# Minibinder variants against a SigE family sigma factor

The target was a SigE family RNA polymerase sigma factor from Actinomycetes.

Target sequence: MHATVYVGPLFVSGPTAWDADQALDQLYAAHWRALVRLGVLLVHDVSLAEEIVQDSFVAVHGRWRRLRDPERALAYLRQTVVNRSRSALRHQGVVERHAAREKPVTVAPGADHEVMADDRRERVLDALRALPGRQREVLALRYYSELSEAEIADALGISRGAVKSHASRGAAALRVTLSDYLEDRS

Starting binder sequence: MSKMDELQERFEELARRGKTDAQLAKIAIVNWLFFHGYARADKMSEEEKKEFEKEFEEILDKLEKEL

Modelled complex:
């Protein structure tokens, strides 16, 4: 039992080792799925993304005393997911070959209209896979994780100007493919 | 029709609303997440498929608010 029986210091401020467990359980419940989806966008492999995210939570646990703030912990989690994703892709070779290997095999996914939609969607997926890794990271953090340019810069360790450049180039590269997608729908 | 087919139709309807660079980039990212999950549907258990459908529906709800 704790040193107190409802009369002790229930209001001790500041995180401790046992505070870290509770705080991380709350972060996990709130953010696990979003972090895994971020990982999938980066490594194109669900099982690998789950492993990376799990390892990132372990890493945050070890650093909780320095973080002590849910927003800082989440920022560190995103940074760790991105860094571990890069390391995983580096071990497997270039990002483009990894993305191409995860290109969906044509498994009879349903109705004939889905086969037509698969072709257009596959061109969009190929465009995402073809982006330089930095551009894909910036787009995922900007438009999926909804981070500000400053937050993205901190997460990636690059300047805000580089974030703007990567976002602009990445969006421009996707526009041609997305225009084809939308044109086919009209 | 299946829940997967309903979610696909909903996504494609929402995707037609995309106009700005930001909206189009987000649509491309959602397309990736859906296609990755959809391509694996035959390999999922019924429970895994329900979990994916729930997660994807939440993503579409959020996308709709931004379009």
């Amino acid at each position: 039992m704790h040193a107190t029986v409802y009369v002790g210091p229930l209001f001790v401020s500041g995180p401790t080792a046992w505070d870290a467990d509770q705080a991380l359980d709350q972060l996990y419940a709130a953010h696990w799925r979003a972090l895994v989806r971020l990982g999938v966008l980066l490594v194109h492999d669900v099982s690998l993304a789950e492993e990376i995210v799990q390892d990132s939570f372990v890493a945050v646990h070890g650093r909780w005393r320095r973080l002590r703030d849910p927003e800082r912990a989440l920022a560190y989690l995103r940074q760790t997911v991105v860094n571990r994703s890069r390391s995983a892709l580096r071990h497997q070779g270039v990002v483009e070959r990894h993305a191409a290997r995860e290109k969906p095999v044509t498994v009879a996914p349903g109705a004939d209209h889905e086969v037509m939609a698969d072709d257009r969607r596959e061109r969009v997926l190929d465009a995402l896979r073809a982006l330089p890794g930095r551009q894909r990271e910036v787009l995922a953090l900007r438009y999926y994780s909804e981070l500000s340019e400053a937050e993205i810069a901190d997460a990636l360790g690059i300047s805000r100007g580089a974030v703007k450049s990567h976002a602009s180039r990445g969006a421009a590269a996707l526009r041609v493919t997305l225009s084809d997608y939308l044109e086919d729908r009209s | 029709m299946s829940k997967m087919d309903e979610l696909q139709e909903r996504f494609e309807e929402l995707a037609r609303r995309g106009k700005t660079d930001a909206q189009l980039a987000k649509i491309a990212i959602v397309n990736w997440l859906f296609f990755h999950g959809y391509a694996r549907a035959d390999k999922m258990s019924e429970e895994e498929k329900k979990e994916f459908e729930k997660e994807f529906e939440e993503i579409l709800d959020k996308l709709e608010k931004e379009l």

All structures and binding outcomes here were computed, not measured.

## The end of helix 2 and the neighboring helix 3

Once Y38R was made, the binder was predicted to grip the target about as tightly as the starting design, which remained the baseline. Binder Y38, late in helix 2, only grazed target E114, and the arginine found no lasting partner. A positive charge near that glutamate did not produce a stable salt bridge.

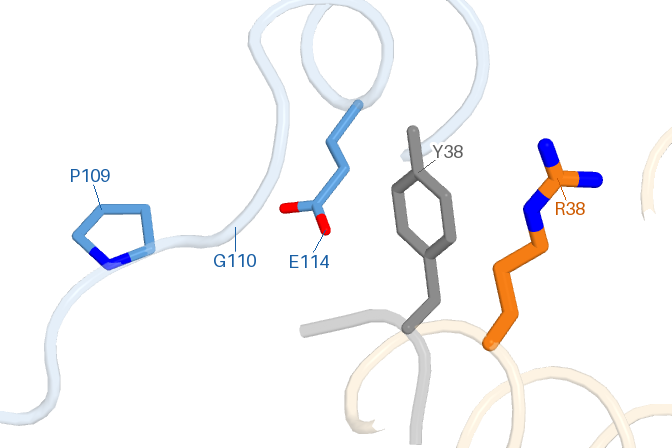
Y38R near target P109, G110 and E114, with the old side chain in gray, the new one in orange and target residues in blue. In every panel, a dashed line is a polar contact in that particular model; the description keeps to bonds found in a majority of the models.

Relative to the baseline, F35Y did not appreciably alter the predicted association, and it was set aside. At this helix 2 position, both rings lay against target R121 and L125. The added hydroxyl formed no new interaction with the target.

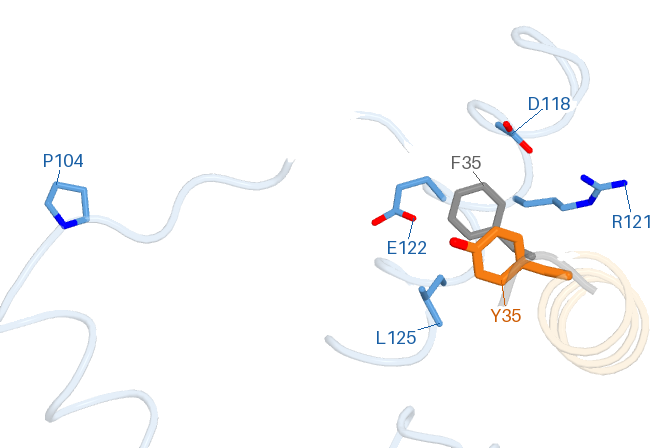
F35Y beside target D118, R121, E122 and L125.

With Y38Q and E58W, the modelled binder held the target less firmly, so neither edit was kept. Binder Y38 had been marginal, and E58 in helix 3 had made no consistent target contact. The variant could not be placed reliably on the target, leaving the loss unexplained and attributable to neither edit alone.

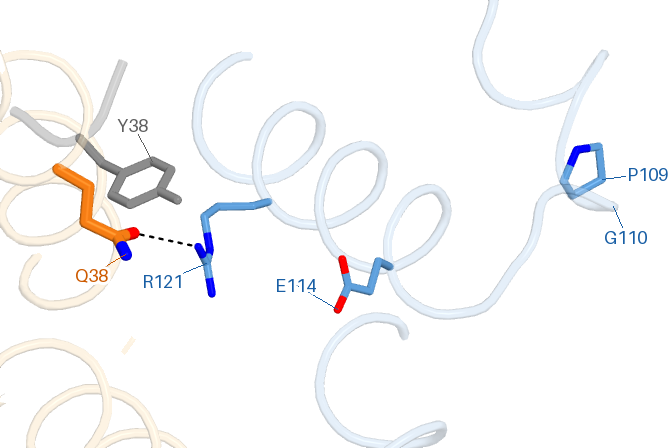
Y38Q near target P109, G110, E114 and R121.

## The hydrophobic face of helix 2

The A22I and I59V variant looked like a worse binder in the prediction and was dropped. Binder A22, early in helix 2, had rested on target Y143, while I59 in helix 3 had no regular partner on the target. A branched residue might have crowded Y143, or valine might have loosened the binder's own packing, but the computed arrangement was too uncertain to tell.

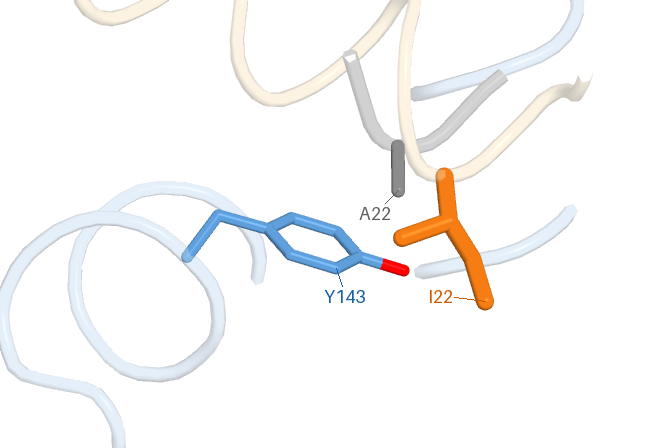
A22I beside target Y143.

Given L33K, the binder was expected to bind worse, and leucine stayed. Binder L33 had nestled among target R37, L41 and Y144, whereas the lysine variant had no dependable binding geometry. Lysine probably suited the site poorly because it would put a positive charge against nonpolar surface and close to an arginine.

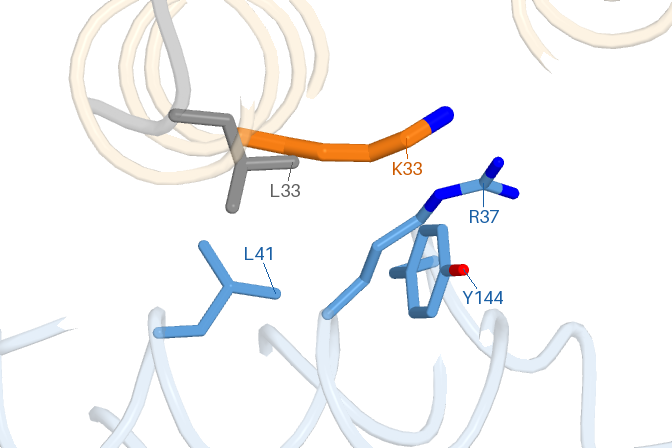
L33K among target R37, L41 and Y144.

The A28N and E66K variant probably bound about equally, according to the model, and was not carried forward. Binder N28 packed against target L174 and hydrogen-bonded to its backbone, where alanine had made only glancing contact. In helix 3, E66K removed a negative charge near target E146. The binder shifted, bringing its Q8 and E12 onto target Y181 but separating its F35 from target L125. The new hydrogen bonds thus came with no net benefit.

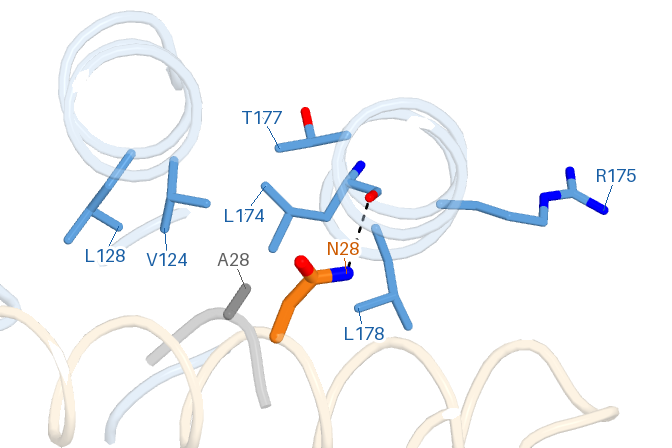
A28N near target V124, L128, L174 and L178.

Once F35L was made, the binder was predicted to grip the target far more tightly, and this variant became the baseline. Leucine kept the packing on target R121 and L125 and also reached V124. The binder settled into a different position, with its helix 1 residues Q8 and E12 hydrogen-bonding to target Y181. Similar bonds had appeared in the previous variant without a gain, so the likelier explanation was that a branched aliphatic side chain fitted here better than either aromatic ring.

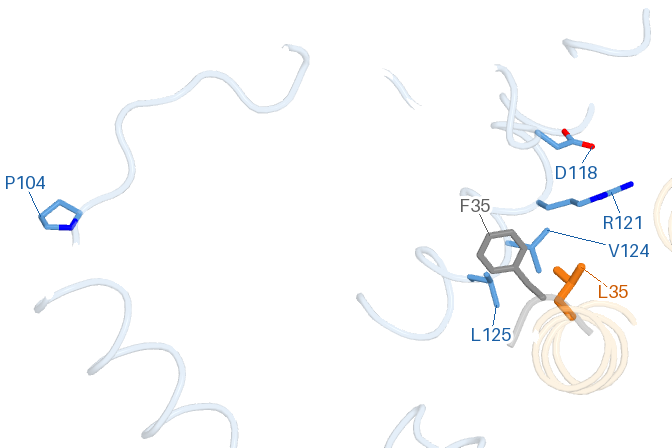
F35L beside target R121, V124 and L125.

Relative to that baseline, W32A greatly strengthened the predicted association and was carried forward with F35L. In the middle of helix 2, binder W32 had pressed against target V40, L41, H44, V124, L125 and L128 and hydrogen-bonded to the L125 backbone. Alanine merely brushed L41, V124, L125 and L128, so the contacts alone did not explain the gain. The bulky indole may have kept the rest of the helix from seating comfortably. A side chain can make extensive contact and still be too large for its site.

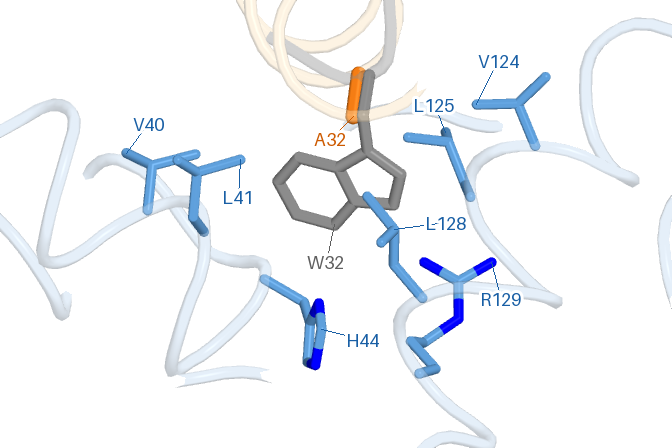
W32A among target V40, L41, H44, V124, L125 and L128.

## Polar and charged positions around the central patch

With D21Q and A32E, the modelled binder held the target far less firmly, and both edits were discarded. At the start of helix 2, binder Q21 still touched target A171 but lacked aspartate's salt bridge to R175. Binder E32 hydrogen-bonded to target H44, yet its charge sat among L41, L125 and L128, and binder L35 lost its packing on L125. Either the missing salt bridge or the cost of stripping water from a carboxylate could have been responsible.

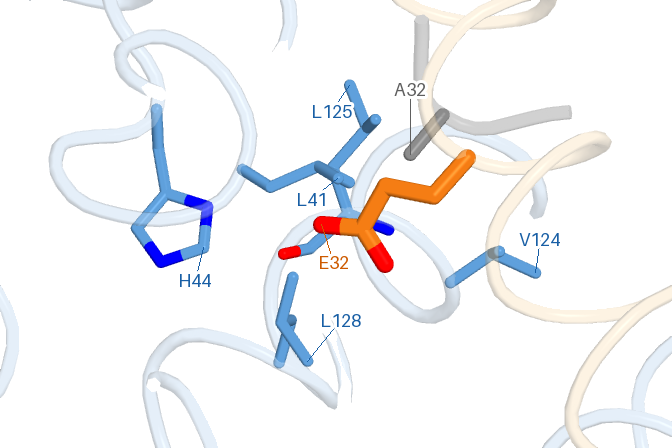
A32E among target L41, H44, V124, L125 and L128.

The H36D variant looked like a far worse binder in the prediction, so histidine was retained. Binder H36 in helix 2 had lain against target V40, H44 and L125. Aspartate kept only V40 of these and formed a salt bridge with target R129. The binder also moved, and its D5, R16 and T20 lost their respective interactions with target R121, L182 and R175. The new charge pair apparently could not make up for the lost packing and altered seating.

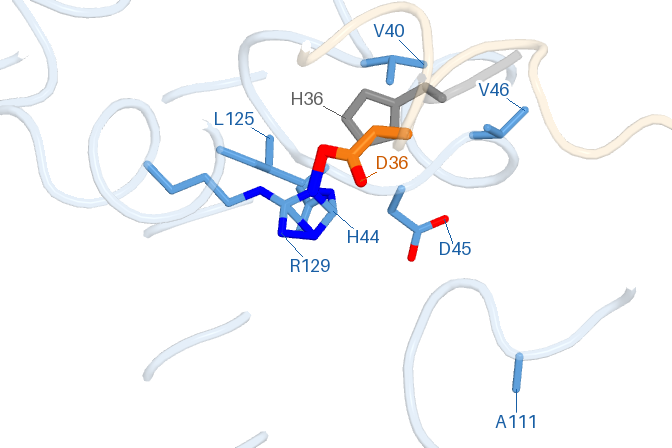
H36D near target V40, H44, L125 and R129.

Given K19W and E55Y, the binder was expected to bind far worse, and the baseline stood. In the loop before helix 2, binder W19 hydrogen-bonded to target R175 through its backbone, where lysine had made little contact. In helix 3, binder Y55 packed against target Y144 but gave up glutamate's salt bridges to R33 and R37, and neighboring binder F56 came off R37. Losing the acidic partner for those arginines was a plausible cause, although the edits were not tested separately.

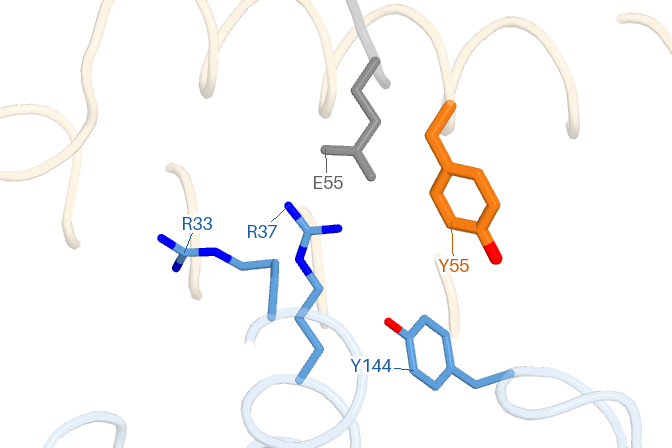
E55Y near target R33, R37 and Y144.

The D21S variant probably bound far worse, by the model's estimate, and was dropped. Serine still hydrogen-bonded to target R175, but the salt bridge and the packing on A171 were gone. Binder T20 also lost its backbone bond to R175, and binder D5 and E55 lost salt bridges to target R121 and R33, respectively. This single edit suggested that a neutral hydrogen-bonding group was a poor substitute for the negative charge, consistent with the variant containing D21Q.

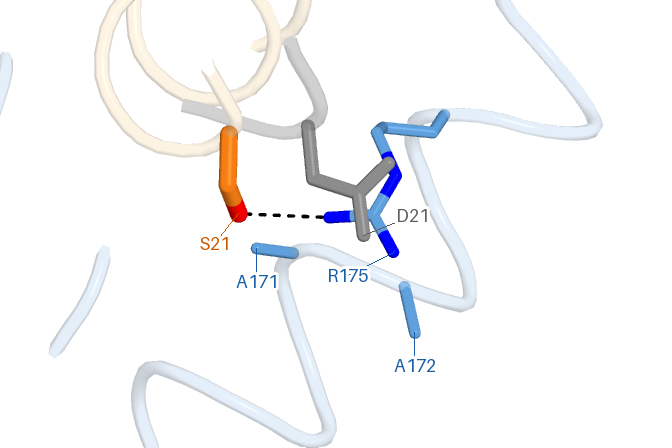
D21S beside target A171, A172 and R175.

## Surfaces around target Y143, Y144 and Y181

Once A22K and A25M were made, the binder was predicted to grip the target more loosely, and neither edit was kept. Binder K22 leaned on target Y143, while M25 extended beyond alanine's partners, Y143 and A171, to reach L174, R175 and L178. Nearby, binder T20 lost its backbone bond to R175 and D21 no longer packed against A171. One or both longer side chains may have propped the start of helix 2 away from the target.

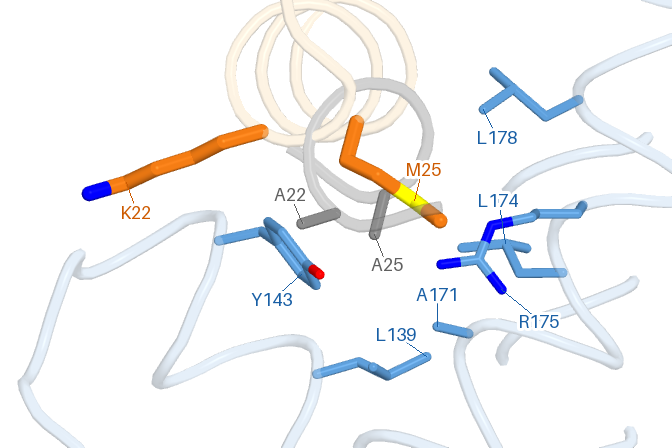
A25M and A22K near target Y143, A171, L174, R175 and L178.

Relative to the baseline, I29Y greatly weakened the predicted association, so isoleucine stayed. Binder I29, central to helix 2, had sat among target L41, L128, L139, Y143 and Y144. Tyrosine kept the leucines, reached target A140 and hydrogen-bonded to the R136 backbone, but lost Y143 and Y144. Interactions made by binder D5, R16 and T20 disappeared too, suggesting that the long, rigid ring fitted only at a cost elsewhere.

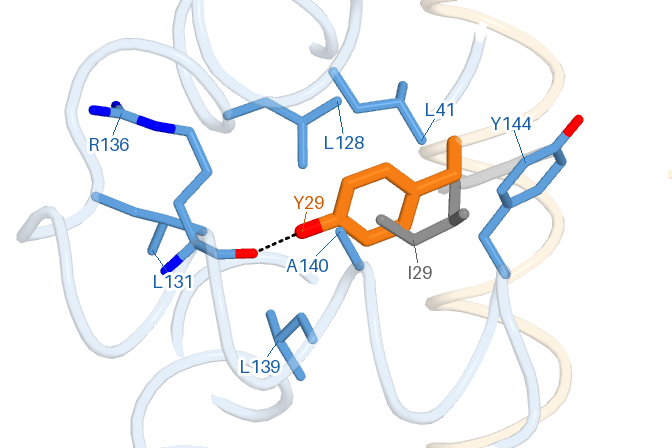
I29Y among target L41, L128, R136, L139, A140 and Y144.

With E12Y and V30Y, the modelled binder held the target more firmly, and both edits joined the baseline. In helix 1, binder Y12 gave up a salt bridge to target R120, kept the packing on Y181 and hydrogen-bonded to that residue's backbone. In helix 2, binder Y30 lay against target Y144, where valine had made no sustained contact. New hydrogen bonds also linked binder R16 to the target L182 backbone and the binder G18 backbone to target R175. The rings may have extended the packed surface, but neither could be credited alone.

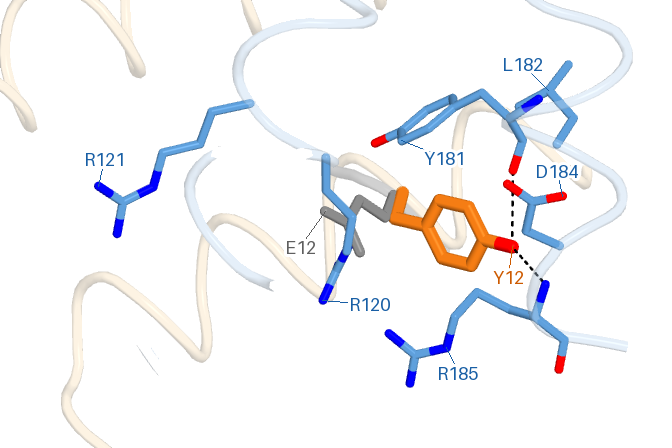
E12Y near target R120, Y181 and L182.

## The interface as a whole

The best design carried E12Y, V30Y, W32A and F35L. It was predicted to bind far better than the start, with a confidently modelled interface.

Final binder sequence: MSKMDELQERFYELARRGKTDAQLAKIAIYNALFLHGYARADKMSEEEKKEFEKEFEEILDKLEKEL

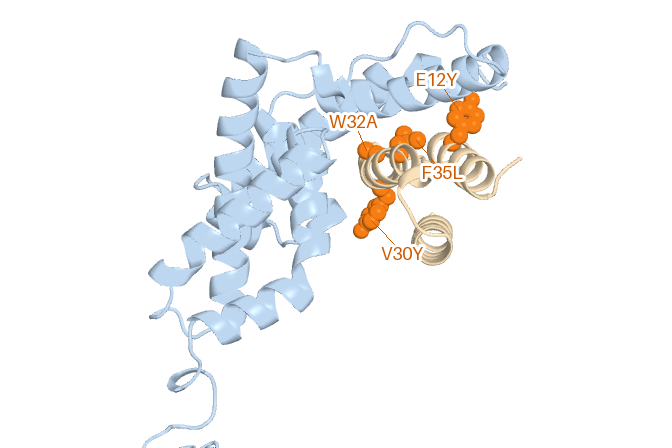
The final complex, with the target in pale blue, the binder in pale orange and side chains that differ from the start as orange spheres.

The predictions favored a binder whose helix 2 presented a compact, nonpolar face. This meant isoleucine at 29 against target L41 and L139, leucine at 33 against R37, V40, L41 and Y144, and leucine at 35 against R121, V124 and L125. Alanine was favored at binder position 32 and histidine at 36. Paired edits also pointed, less certainly, to keeping 22 and 25 small.

Around that face, the predictions favored a negative charge at binder position 21 for target R175, and probably at 55 for target R37. Tyrosines at binder positions 12 and 30, facing target Y181 and Y144, were favored as a pair. The predictions argued against aromatic bulk at binder positions 29, 32 and 35, against lysine at 33 or aspartate at 36, and against giving up well-fitted packing merely to add a polar contact.